# An antibody Fv against an Rha family transcriptional regulator

The starting design is an antibody Fv that sits against helices and neighbouring loops of an Rha family transcriptional regulator from Enterobacterales, possibly just one domain of that protein. All structures and binding effects described here are computed predictions, not experimental results.

Target sequence: MSIEILQRAIDALGSTKKFAEQLGISEQAVGRWKNKYKGIVPSGRVLHVAAISGISPHELRPDLYPNPTDGLPADQQNISTNI

Starting design: VH: DVQLQESGPSLVKPSQTLSLTCSVTGDSISSAYSSWIRKFPGNRLEYMGYVNSSGRTGYNPSLKSRISITRDTSKNQYYLDLNSVTTEDTATYYCANLALQYWGQGTLVTVSA VL: DIVLTQSPATLSVTPGNSVSLSCRASQSIGDLLHWYQQKSHESPRLLIKFASQSSSGIPSRFSGSGSGTDFTLSINSVETEDFGMYFCQQALGFPRTFGGGTKLEIK

Here is the predicted structure of the unmutated complex.
């Protein structure tokens, strides 16, 4: 599940190279997220990945953002219906 | 080496649909999505919406009933349709990637009778 | 919508001097703030992403700082090619929103 979500984020940018470039990190770091850390985006990068890929913080790290609107602007919090 | 280029009419009459094309050239398209942004006279920028790699869209609520963003991956093209335009839709229209790093050159569209 | 307020609206500077441009967000956006330069008849150019990270190929005289609601773009030793419009853009909320811009002009 985590690997599939990270791959969707990478695909939204078109390639691992473009994804890494947008985040200001190496392709090797992205490779470690996929392989060594089994698709888990580091906590300090979740909002950055969400911003460039359009995948929500909840989808990327449900353990850190357990509600669908967690990590979104305050005026978008506590919406009972899913977006 | 990847380039985006907007094309379409420069003059549209009120109540008509504004239709623009974003053509992607260079290497093969590696992302099947784009964003549309417009800049009004007076330097105000407005994010209009996007279509992502799975074909899902997100639209600015201010435009939701009038806007449609689509794509044709076989032609490496993305399309903006804005219905029922008024003179207030006069702006320079840009296509860009989702992260807003790569932008086209922009095309001025004037809405006038 | 998250409102971004840029100040000043116009900044007149002699080349060689340093300047700072301000962007203030209506709510906290963390570091999800980008800076763009737009010269006449050109498309926007990404200068700084995530508040402080220089985009590829951007001269080192451009730097960004801030987090939360208050952000600054600094240009050390302004050069003649730096004149134009500067916009901030937030990347936390949808829709993405832009500040009203600061025009940097020759004094």
């Amino acid at each position: 599940m985590s690997i599939e979500i990270l791959q969707r984020a990478i695909d939204a940018l078109g390639s691992t190279k473009k994804f890494a470039e947008q985040l200001g990190i190496s392709e090797q770091a992205v490779g470690r997220w996929k392989n060594k850390y089994k698709g888990i985006v580091p906590s300090g990068r979740v909002l950055h990945v969400a911003a460039i890929s359009g995948i929500s913080p909840h989808e990327l790290r449900p353990d850190l953002y357990p509600n669908p609107t967690d990590g979104l602007p305050a005026d978008q919090q506590n919406i009972s219906t899913n977006i | 080496d990847v380039q985006l280029q907007e094309s379409g009419p420069s003059l549209v009459k009120p109540s008509q649909t504004l239709s623009l094309t974003c053509s992607v050239t260079g290497d093969s398209i590696s992302s099947a999505y784009s964003s549309w942004i417009r800049k009004f006279p007076g330097n105000r920028l407005e994010y209009m919406g996007y279509v992502n790699s799975s074909g899902r869209t997100g639209y600015n609520p201010s435009l939701k009933s009038r806007i449609s963003i689509t794509r044709d991956t076989s032609k490496n093209q993305y399309y903006l349709d804005l219905n029922s335009v008024t003179t207030e839709d006069t702006a320079t229209y840009y296509c860009a990637n989702l992260a807003l790093q790569y932008w086209g050159q922009g095309t001025l569209v004037t809405v006038s009778a | 919508d998250i409102v971004l307020t840029q100040s000043p609206a116009t900044l007149s500077v002699t080349p060689g001097n340093s300047v700072s441009l301000s962007c203030r967000a209506s709510q906290s956006i963390g570091d999800l703030l980008h800076w763009y330069q737009q010269k006449s008849h050109e498309s926007p150019r990404l200068l700084i992403k995530f508040a402080s990270q220089s985009s590829s190929g951007i001269p080192s005289r451009f730097s960004g700082s801030g987090s939360g609601t208050d952000f600054t773009l600094s240009i050390n030793s302004v050069e003649t090619e730096d004149f134009g419009m500067y916009f901030c853009q937030q990347a936390l909320g949808f829709p993405r929103t832009f500040g009203g811009g600061t025009k940097l002009e020759i004094k």

Residues are numbered sequentially along each chain, without an antibody numbering scheme.

Light-chain Asp31, Leu32 and Phe50 gather around target His48, with Asp31 hydrogen bonding to it and Leu32 also reaching Leu47. Light-chain Lys49 hydrogen bonds to the target backbone at Glu21 and Gln22, and light-chain Arg96 does so at Ala51. Light-chain Ile2 and Leu92 rest against Pro73 in a target loop, while the Phe94 backbone bonds to target Gln76.

Heavy-chain Ser30, Ser31 and Tyr33 meet the target around Ala12 and Gly14. Heavy-chain Leu98 lies against target Ser53, and Gln101 hydrogen bonds to target Gln22. Each trial is compared with the incumbent, the best design up to that point.

## The helical face from target Leu47 to Ser53

Trial 1 combines heavy-chain p.Leu98Phe with light-chain p.Gly30Tyr and is predicted to be advantageous. In CDR-H3, Phe98 extends the leucine's contact with target Ser53 to Ile52 and Gly54. In CDR-L1, Tyr30 lies against target Leu47, where glycine made no lasting contact. Both rings plausibly bury more nonpolar surface, though their contributions cannot be separated. This design becomes the incumbent.

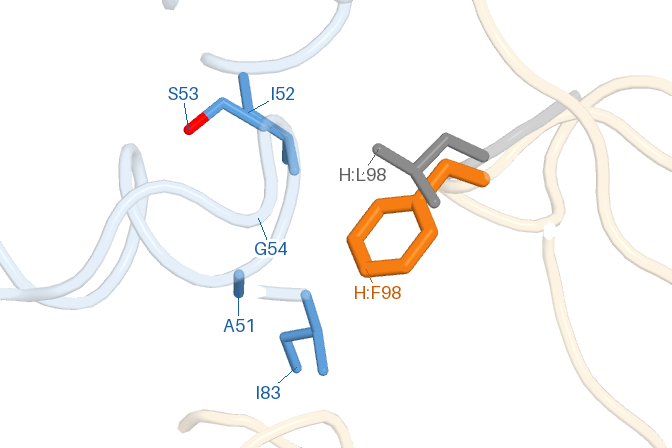
Heavy-chain p.Leu98Phe near target Ile52, Ser53 and Gly54, with the old side chain gray, the new one orange and target residues blue. In every panel, a dashed line is a polar contact in that particular model; the text counts only contacts that most of the models share.

In trial 2, light-chain p.Tyr30Arg and p.Arg96Met are predicted to be severely damaging. No reliable binding pose emerges. Arginine puts a charge where tyrosine covered target Leu47, and methionine cannot reproduce the hydrogen bond from Arg96 in CDR-L3 to the target Ala51 backbone. Either could be responsible.

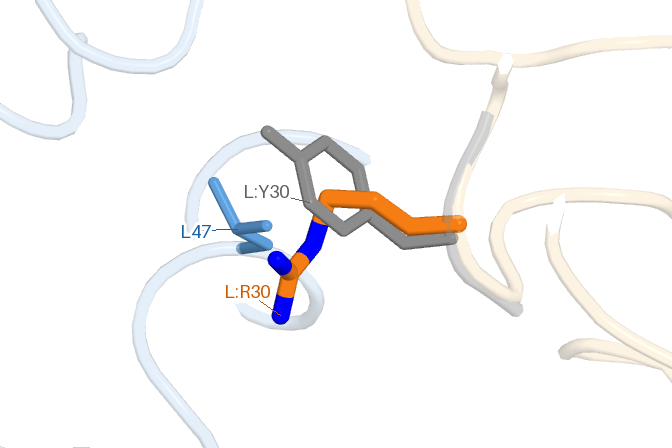
Light-chain p.Tyr30Arg beside target Leu47, overlaid on the incumbent's pose.

Trial 3 pairs light-chain p.Tyr30Leu with p.Leu32Pro, and the prediction is again severe damage. The complex cannot be placed with confidence. Leucine keeps position 30 hydrophobic, so suspicion falls more on proline, which removes the side chain that lay against target Leu47 and His48 and may distort CDR-L1.

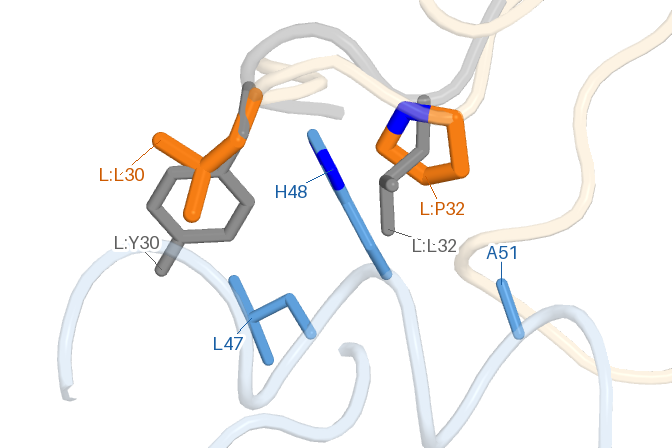
Light-chain p.Leu32Pro and p.Tyr30Leu near target Leu47, His48 and Ala51, overlaid on the incumbent's pose.

Heavy-chain p.Tyr33Phe and light-chain p.Asp31Pro, in trial 4, are predicted to be highly damaging. The pose is again unresolved. In the incumbent, Tyr33 in CDR-H1 touches target Ala12 and Ser53 and hydrogen bonds to the Ser53 backbone. Phenylalanine lacks only the hydroxyl, whereas proline removes the carboxylate that bonded to target His48 and constrains the backbone.

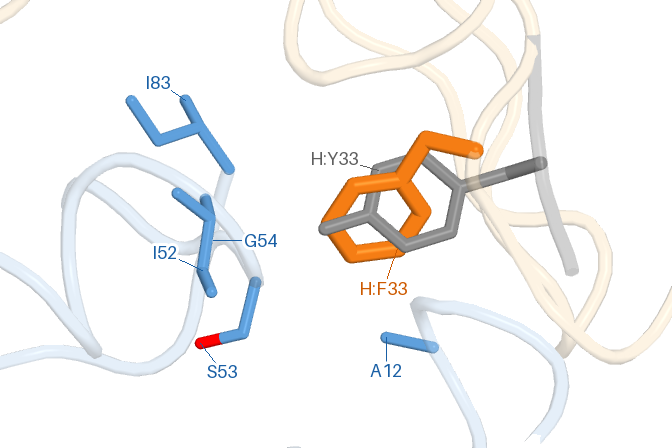
Heavy-chain p.Tyr33Phe near target Ala12 and Ser53, overlaid on the incumbent's pose.

## CDR-L3 beside target Pro73

Trial 5 introduces light-chain p.Tyr30Arg and p.Gly93Ile, a pair predicted to be severely damaging. No dependable pose is found. Besides losing the ring against target Leu47, the design places a branched side chain in CDR-L3 where glycine only grazed target Pro73 and Gln76.

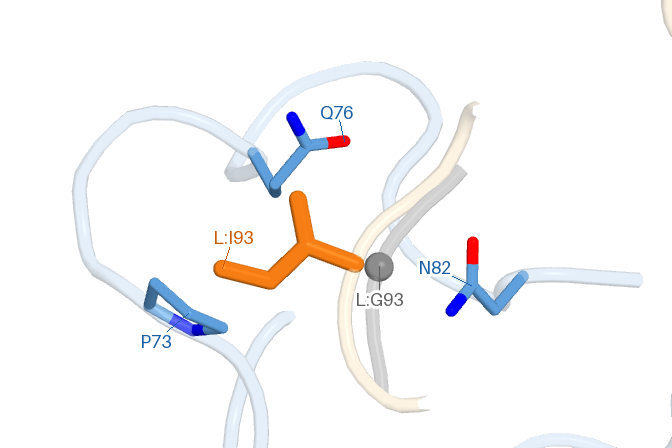
Light-chain p.Gly93Ile with target Pro73, Gln76 and Asn82.

For trial 6, heavy-chain p.Ser31Gly with light-chain p.Gly93Trp, the predicted effect is strongly damaging. Heavy-chain position 31 is by now marginal, brushing target Asp11 and Ala12 with either residue and Gly14 only with serine. Trp93 gains packing against target Pro73, so the contacts alone do not explain the result. The loop may need glycine's flexibility.

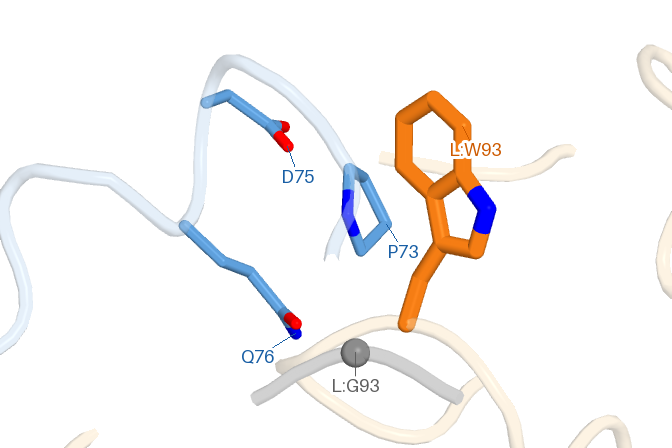
Light-chain p.Gly93Trp with target Pro73, Asp75 and Gln76.

## The heavy chain at target Ala12 and Gln22

Trial 7 brings together heavy-chain p.Tyr33Phe and p.Ala99Thr, which are predicted to be advantageous. Phe33 stays against target Ala12 but gives up its contacts with Ser53. In CDR-H3, Thr99 keeps alanine's contact with target Ile52 and adds packing and a hydrogen bond to Gln22, while heavy-chain Gln101 loses its packing there but retains its bond.

Threonine, with both a methyl and a hydroxyl, seems suited to this mixed surface, although neither substitution is tested alone. The acceptance of Phe33 also points to light-chain Pro31 as the likelier problem in trial 4. Both substitutions enter the incumbent.

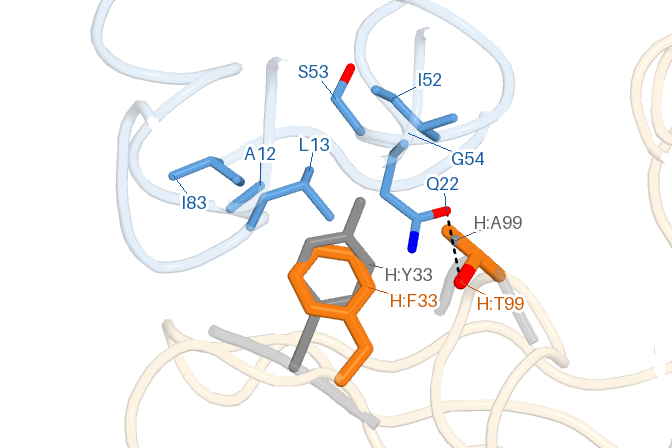
Heavy-chain p.Tyr33Phe and p.Ala99Thr near target Ala12, Gln22 and Ile52.

In trial 8, heavy-chain p.Ser53Tyr and p.Gln101Asp are predicted to be tolerated, with no clear change. Tyr53 in CDR-H2 reaches target Ala12, which serine did not steadily touch, and Asp101 preserves the hydrogen bond to target Gln22. The extra contact brings no net benefit, and the incumbent stands.

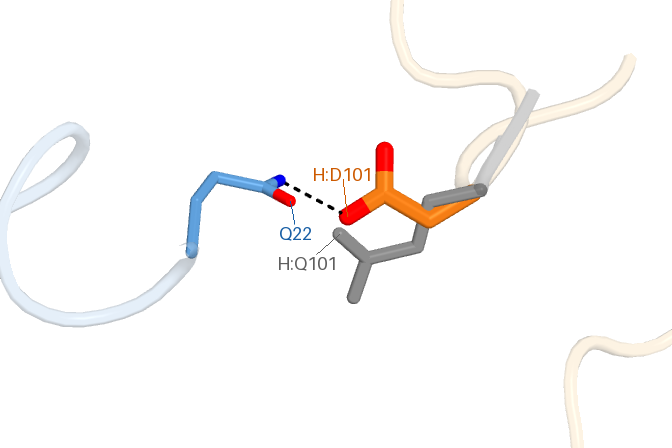
Heavy-chain p.Gln101Asp beside target Gln22.

## CDR-H2, CDR-L3 and the target's C-terminal stretch

Heavy-chain p.Tyr50Phe with light-chain p.Phe94Tyr, trial 9, is likewise predicted to be tolerated. Both new rings reach target Ile83. Previously, Tyr50 had no stable contact and Phe94 only skimmed target Gln76, to which the Tyr94 backbone now bonds. Contacts at the very end of the target may be too mobile to add much, and neither substitution is kept.

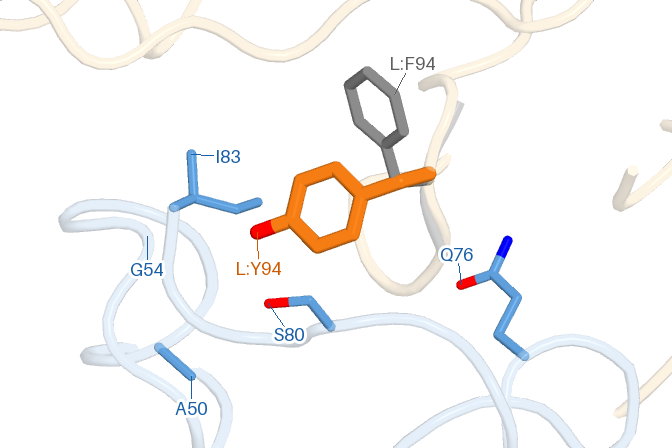
Light-chain p.Phe94Tyr with target Gln76, Ser80 and Ile83.

Trial 10, heavy-chain p.Phe33His with light-chain p.Leu92Arg, is predicted to be damaging. His33 still meets target Ala12, and Arg92 still lies against target Pro73 while adding a hydrogen bond to the Leu72 backbone. Both substitutions put polar groups against nonpolar partners, and the cost of shedding water may outweigh the new bond.

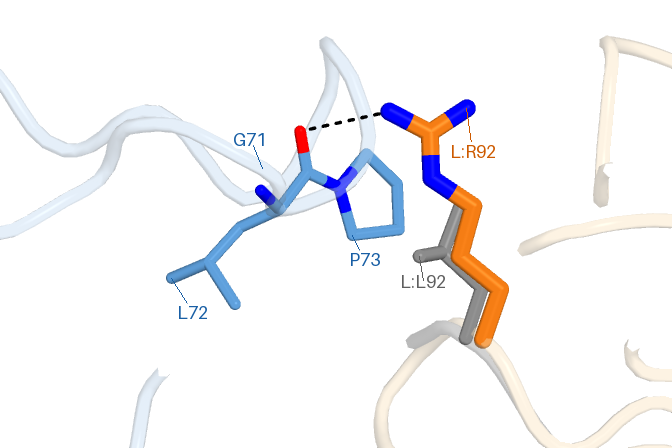
Light-chain p.Leu92Arg with target Gly71, Leu72 and Pro73.

Trial 11 joins heavy-chain p.Arg56Ser to light-chain p.Gly93Tyr and is predicted to be very damaging. Ser56 loses arginine's faint contact with target Asn82, and Tyr93 only brushes target Leu72. The pose shifts, taking light-chain Ile2 and Leu92 off target Pro73. New contacts, from Leu92 to target Leu47 and from heavy-chain Phe33 to target Ser53, apparently do not compensate.

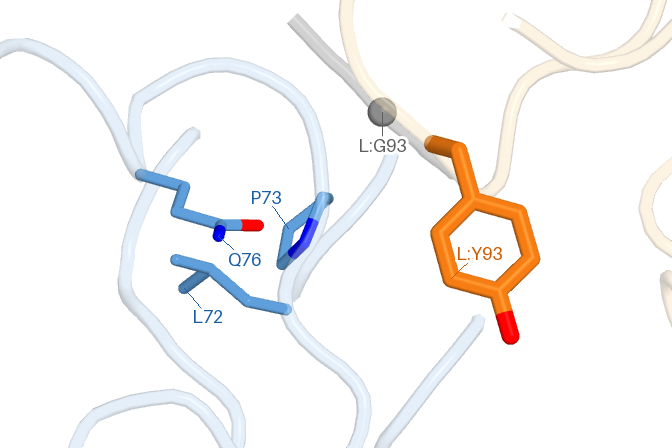
Light-chain p.Gly93Tyr with target Leu72, Pro73 and Gln76.

Severe damage is also predicted for trial 12, heavy-chain p.Asn52Tyr with light-chain p.Gly93Asn. Unlike the asparagine it replaces, Tyr52 engages the target, touching Ala12 and bonding to the Ser53 backbone. Yet Asn93 finds no steady partner, the pose moves, and light-chain Ile2 and Leu92 again leave target Pro73. Aliphatic, aromatic and polar replacements of Gly93 have all fared badly. Each had a companion substitution, but the pattern suggests that this loop needs glycine's small size or backbone freedom.

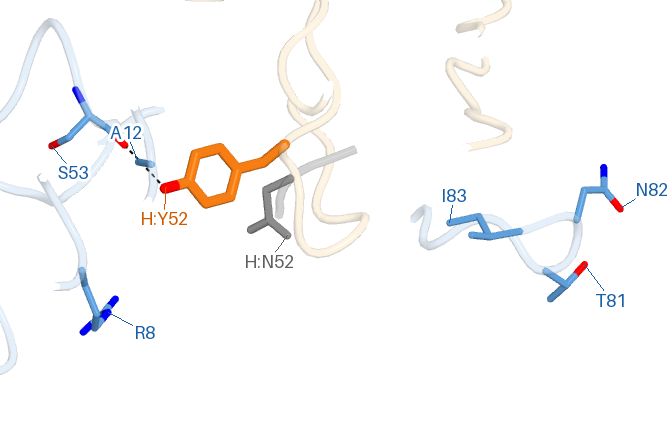
Heavy-chain p.Asn52Tyr near target Ala12 and Ser53.

In trial 13, heavy-chain p.Arg56Asn and light-chain p.Phe94Lys are predicted to be damaging. Asn56 loses the slight touch on target Asn82, while the Lys94 backbone bonds to target Gln76. These small contact changes explain little. Since tyrosine was tolerated at light-chain position 94, a ring may be preferred there, but the loss of Arg56 could also matter.

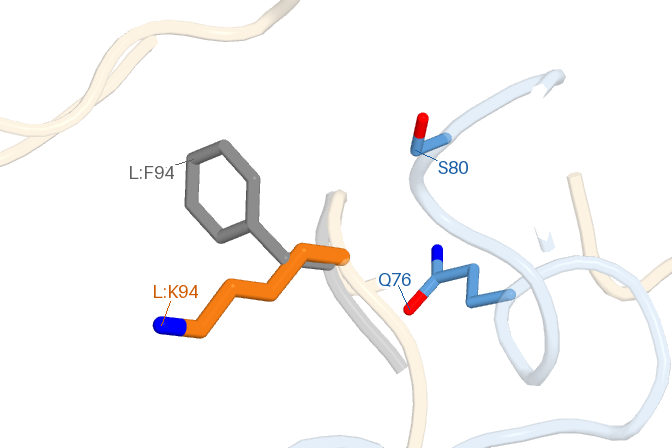
Light-chain p.Phe94Lys with target Gln76 and Ser80.

## Position 50 in each chain

Trial 14 combines heavy-chain p.Tyr50His with light-chain p.Phe50Arg and is predicted to be severely damaging. No trustworthy pose results. The heavy-chain tyrosine had no steady target contact, whereas the phenylalanine in CDR-L2 lay against target His48 and Ile52. Placing a positive charge on that patch, near target Arg45, is the more plausible cause.

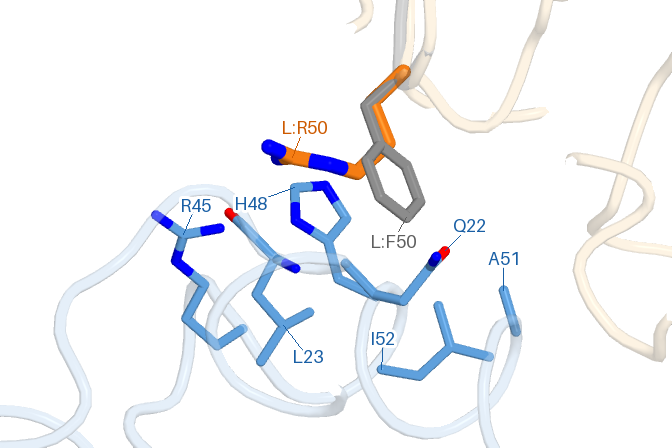
Light-chain p.Phe50Arg near target Arg45, His48 and Ile52, overlaid on the incumbent's pose.

Heavy-chain p.Tyr50Asn and p.Thr57Leu, in trial 15, are predicted to be tolerated. Neither CDR-H2 position holds a lasting target contact before or after, which fits the neutral result. The incumbent remains.

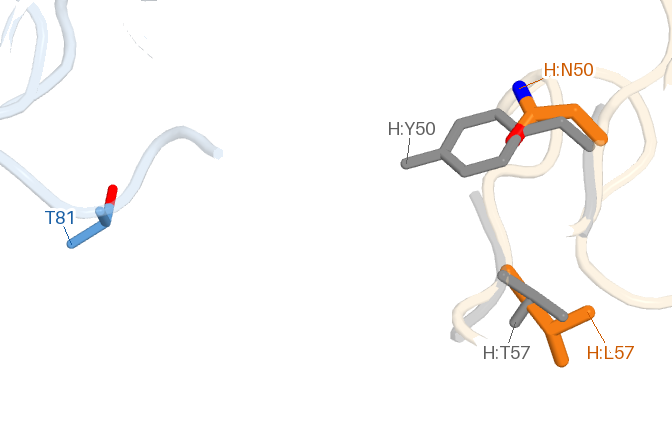
Heavy-chain p.Tyr50Asn and p.Thr57Leu with target Thr81.

Trial 16 makes heavy-chain p.Tyr50Leu and p.Thr57Val, and the prediction is essentially no change. Both positions again lack steady contact, and the pair is not adopted. Tolerance of varied residues at heavy-chain position 50 supports attributing the loss in trial 14 to the light chain.

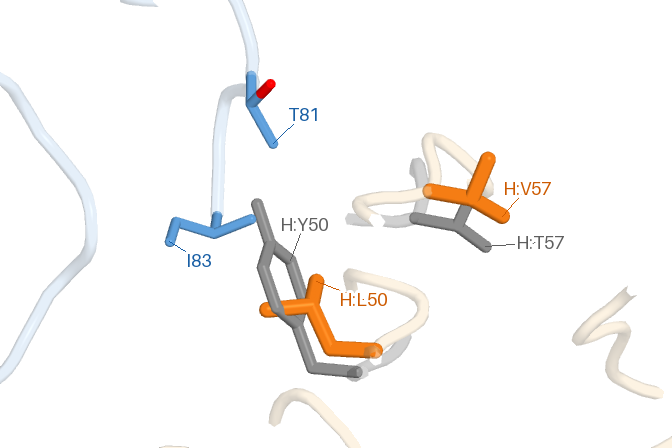
Heavy-chain p.Tyr50Leu and p.Thr57Val with target Thr81 and Ile83.

## The complete interface

The best design overall comes from trial 7 and carries heavy-chain p.Tyr33Phe, p.Leu98Phe and p.Ala99Thr with light-chain p.Gly30Tyr. It is predicted to be a large improvement on the start, although its modelled interface is only moderately confident.

Final design: VH: DVQLQESGPSLVKPSQTLSLTCSVTGDSISSAFSSWIRKFPGNRLEYMGYVNSSGRTGYNPSLKSRISITRDTSKNQYYLDLNSVTTEDTATYYCANFTLQYWGQGTLVTVSA VL: DIVLTQSPATLSVTPGNSVSLSCRASQSIYDLLHWYQQKSHESPRLLIKFASQSSSGIPSRFSGSGSGTDFTLSINSVETEDFGMYFCQQALGFPRTFGGGTKLEIK

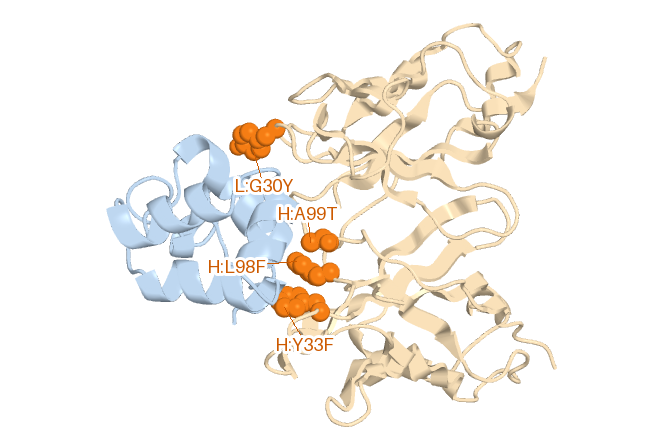
The final complex, with the target pale blue, the binder pale orange and side chains that differ from the start as orange spheres.

The predictions favor aromatic and aliphatic cover over the target's helices: light-chain Tyr30 and Leu32 at Leu47, light-chain Phe50 at His48 and Ile52, heavy-chain Phe98 at Ile52 and Gly54, and heavy-chain Phe33 at Ala12. Hydrogen bonds complement that cover, from heavy-chain Thr99 and Gln101 to target Gln22, light-chain Asp31 to target His48, and light-chain Lys49 and Arg96 to the target backbone. At target Pro73, the favored arrangement keeps light-chain Ile2, Gln27 and Leu92 in contact, with glycine at position 93.

Because the substitutions came in pairs, preferences at single positions remain inferences. The predictions argue against proline at light-chain positions 31 and 32, any tested replacement of light-chain Gly93, and positive charge in place of the nonpolar light-chain residues at 30, 50, 92 and 94. Heavy-chain positions 50, 53 and 57 appear permissive, but the changes tried there offer no predicted gain.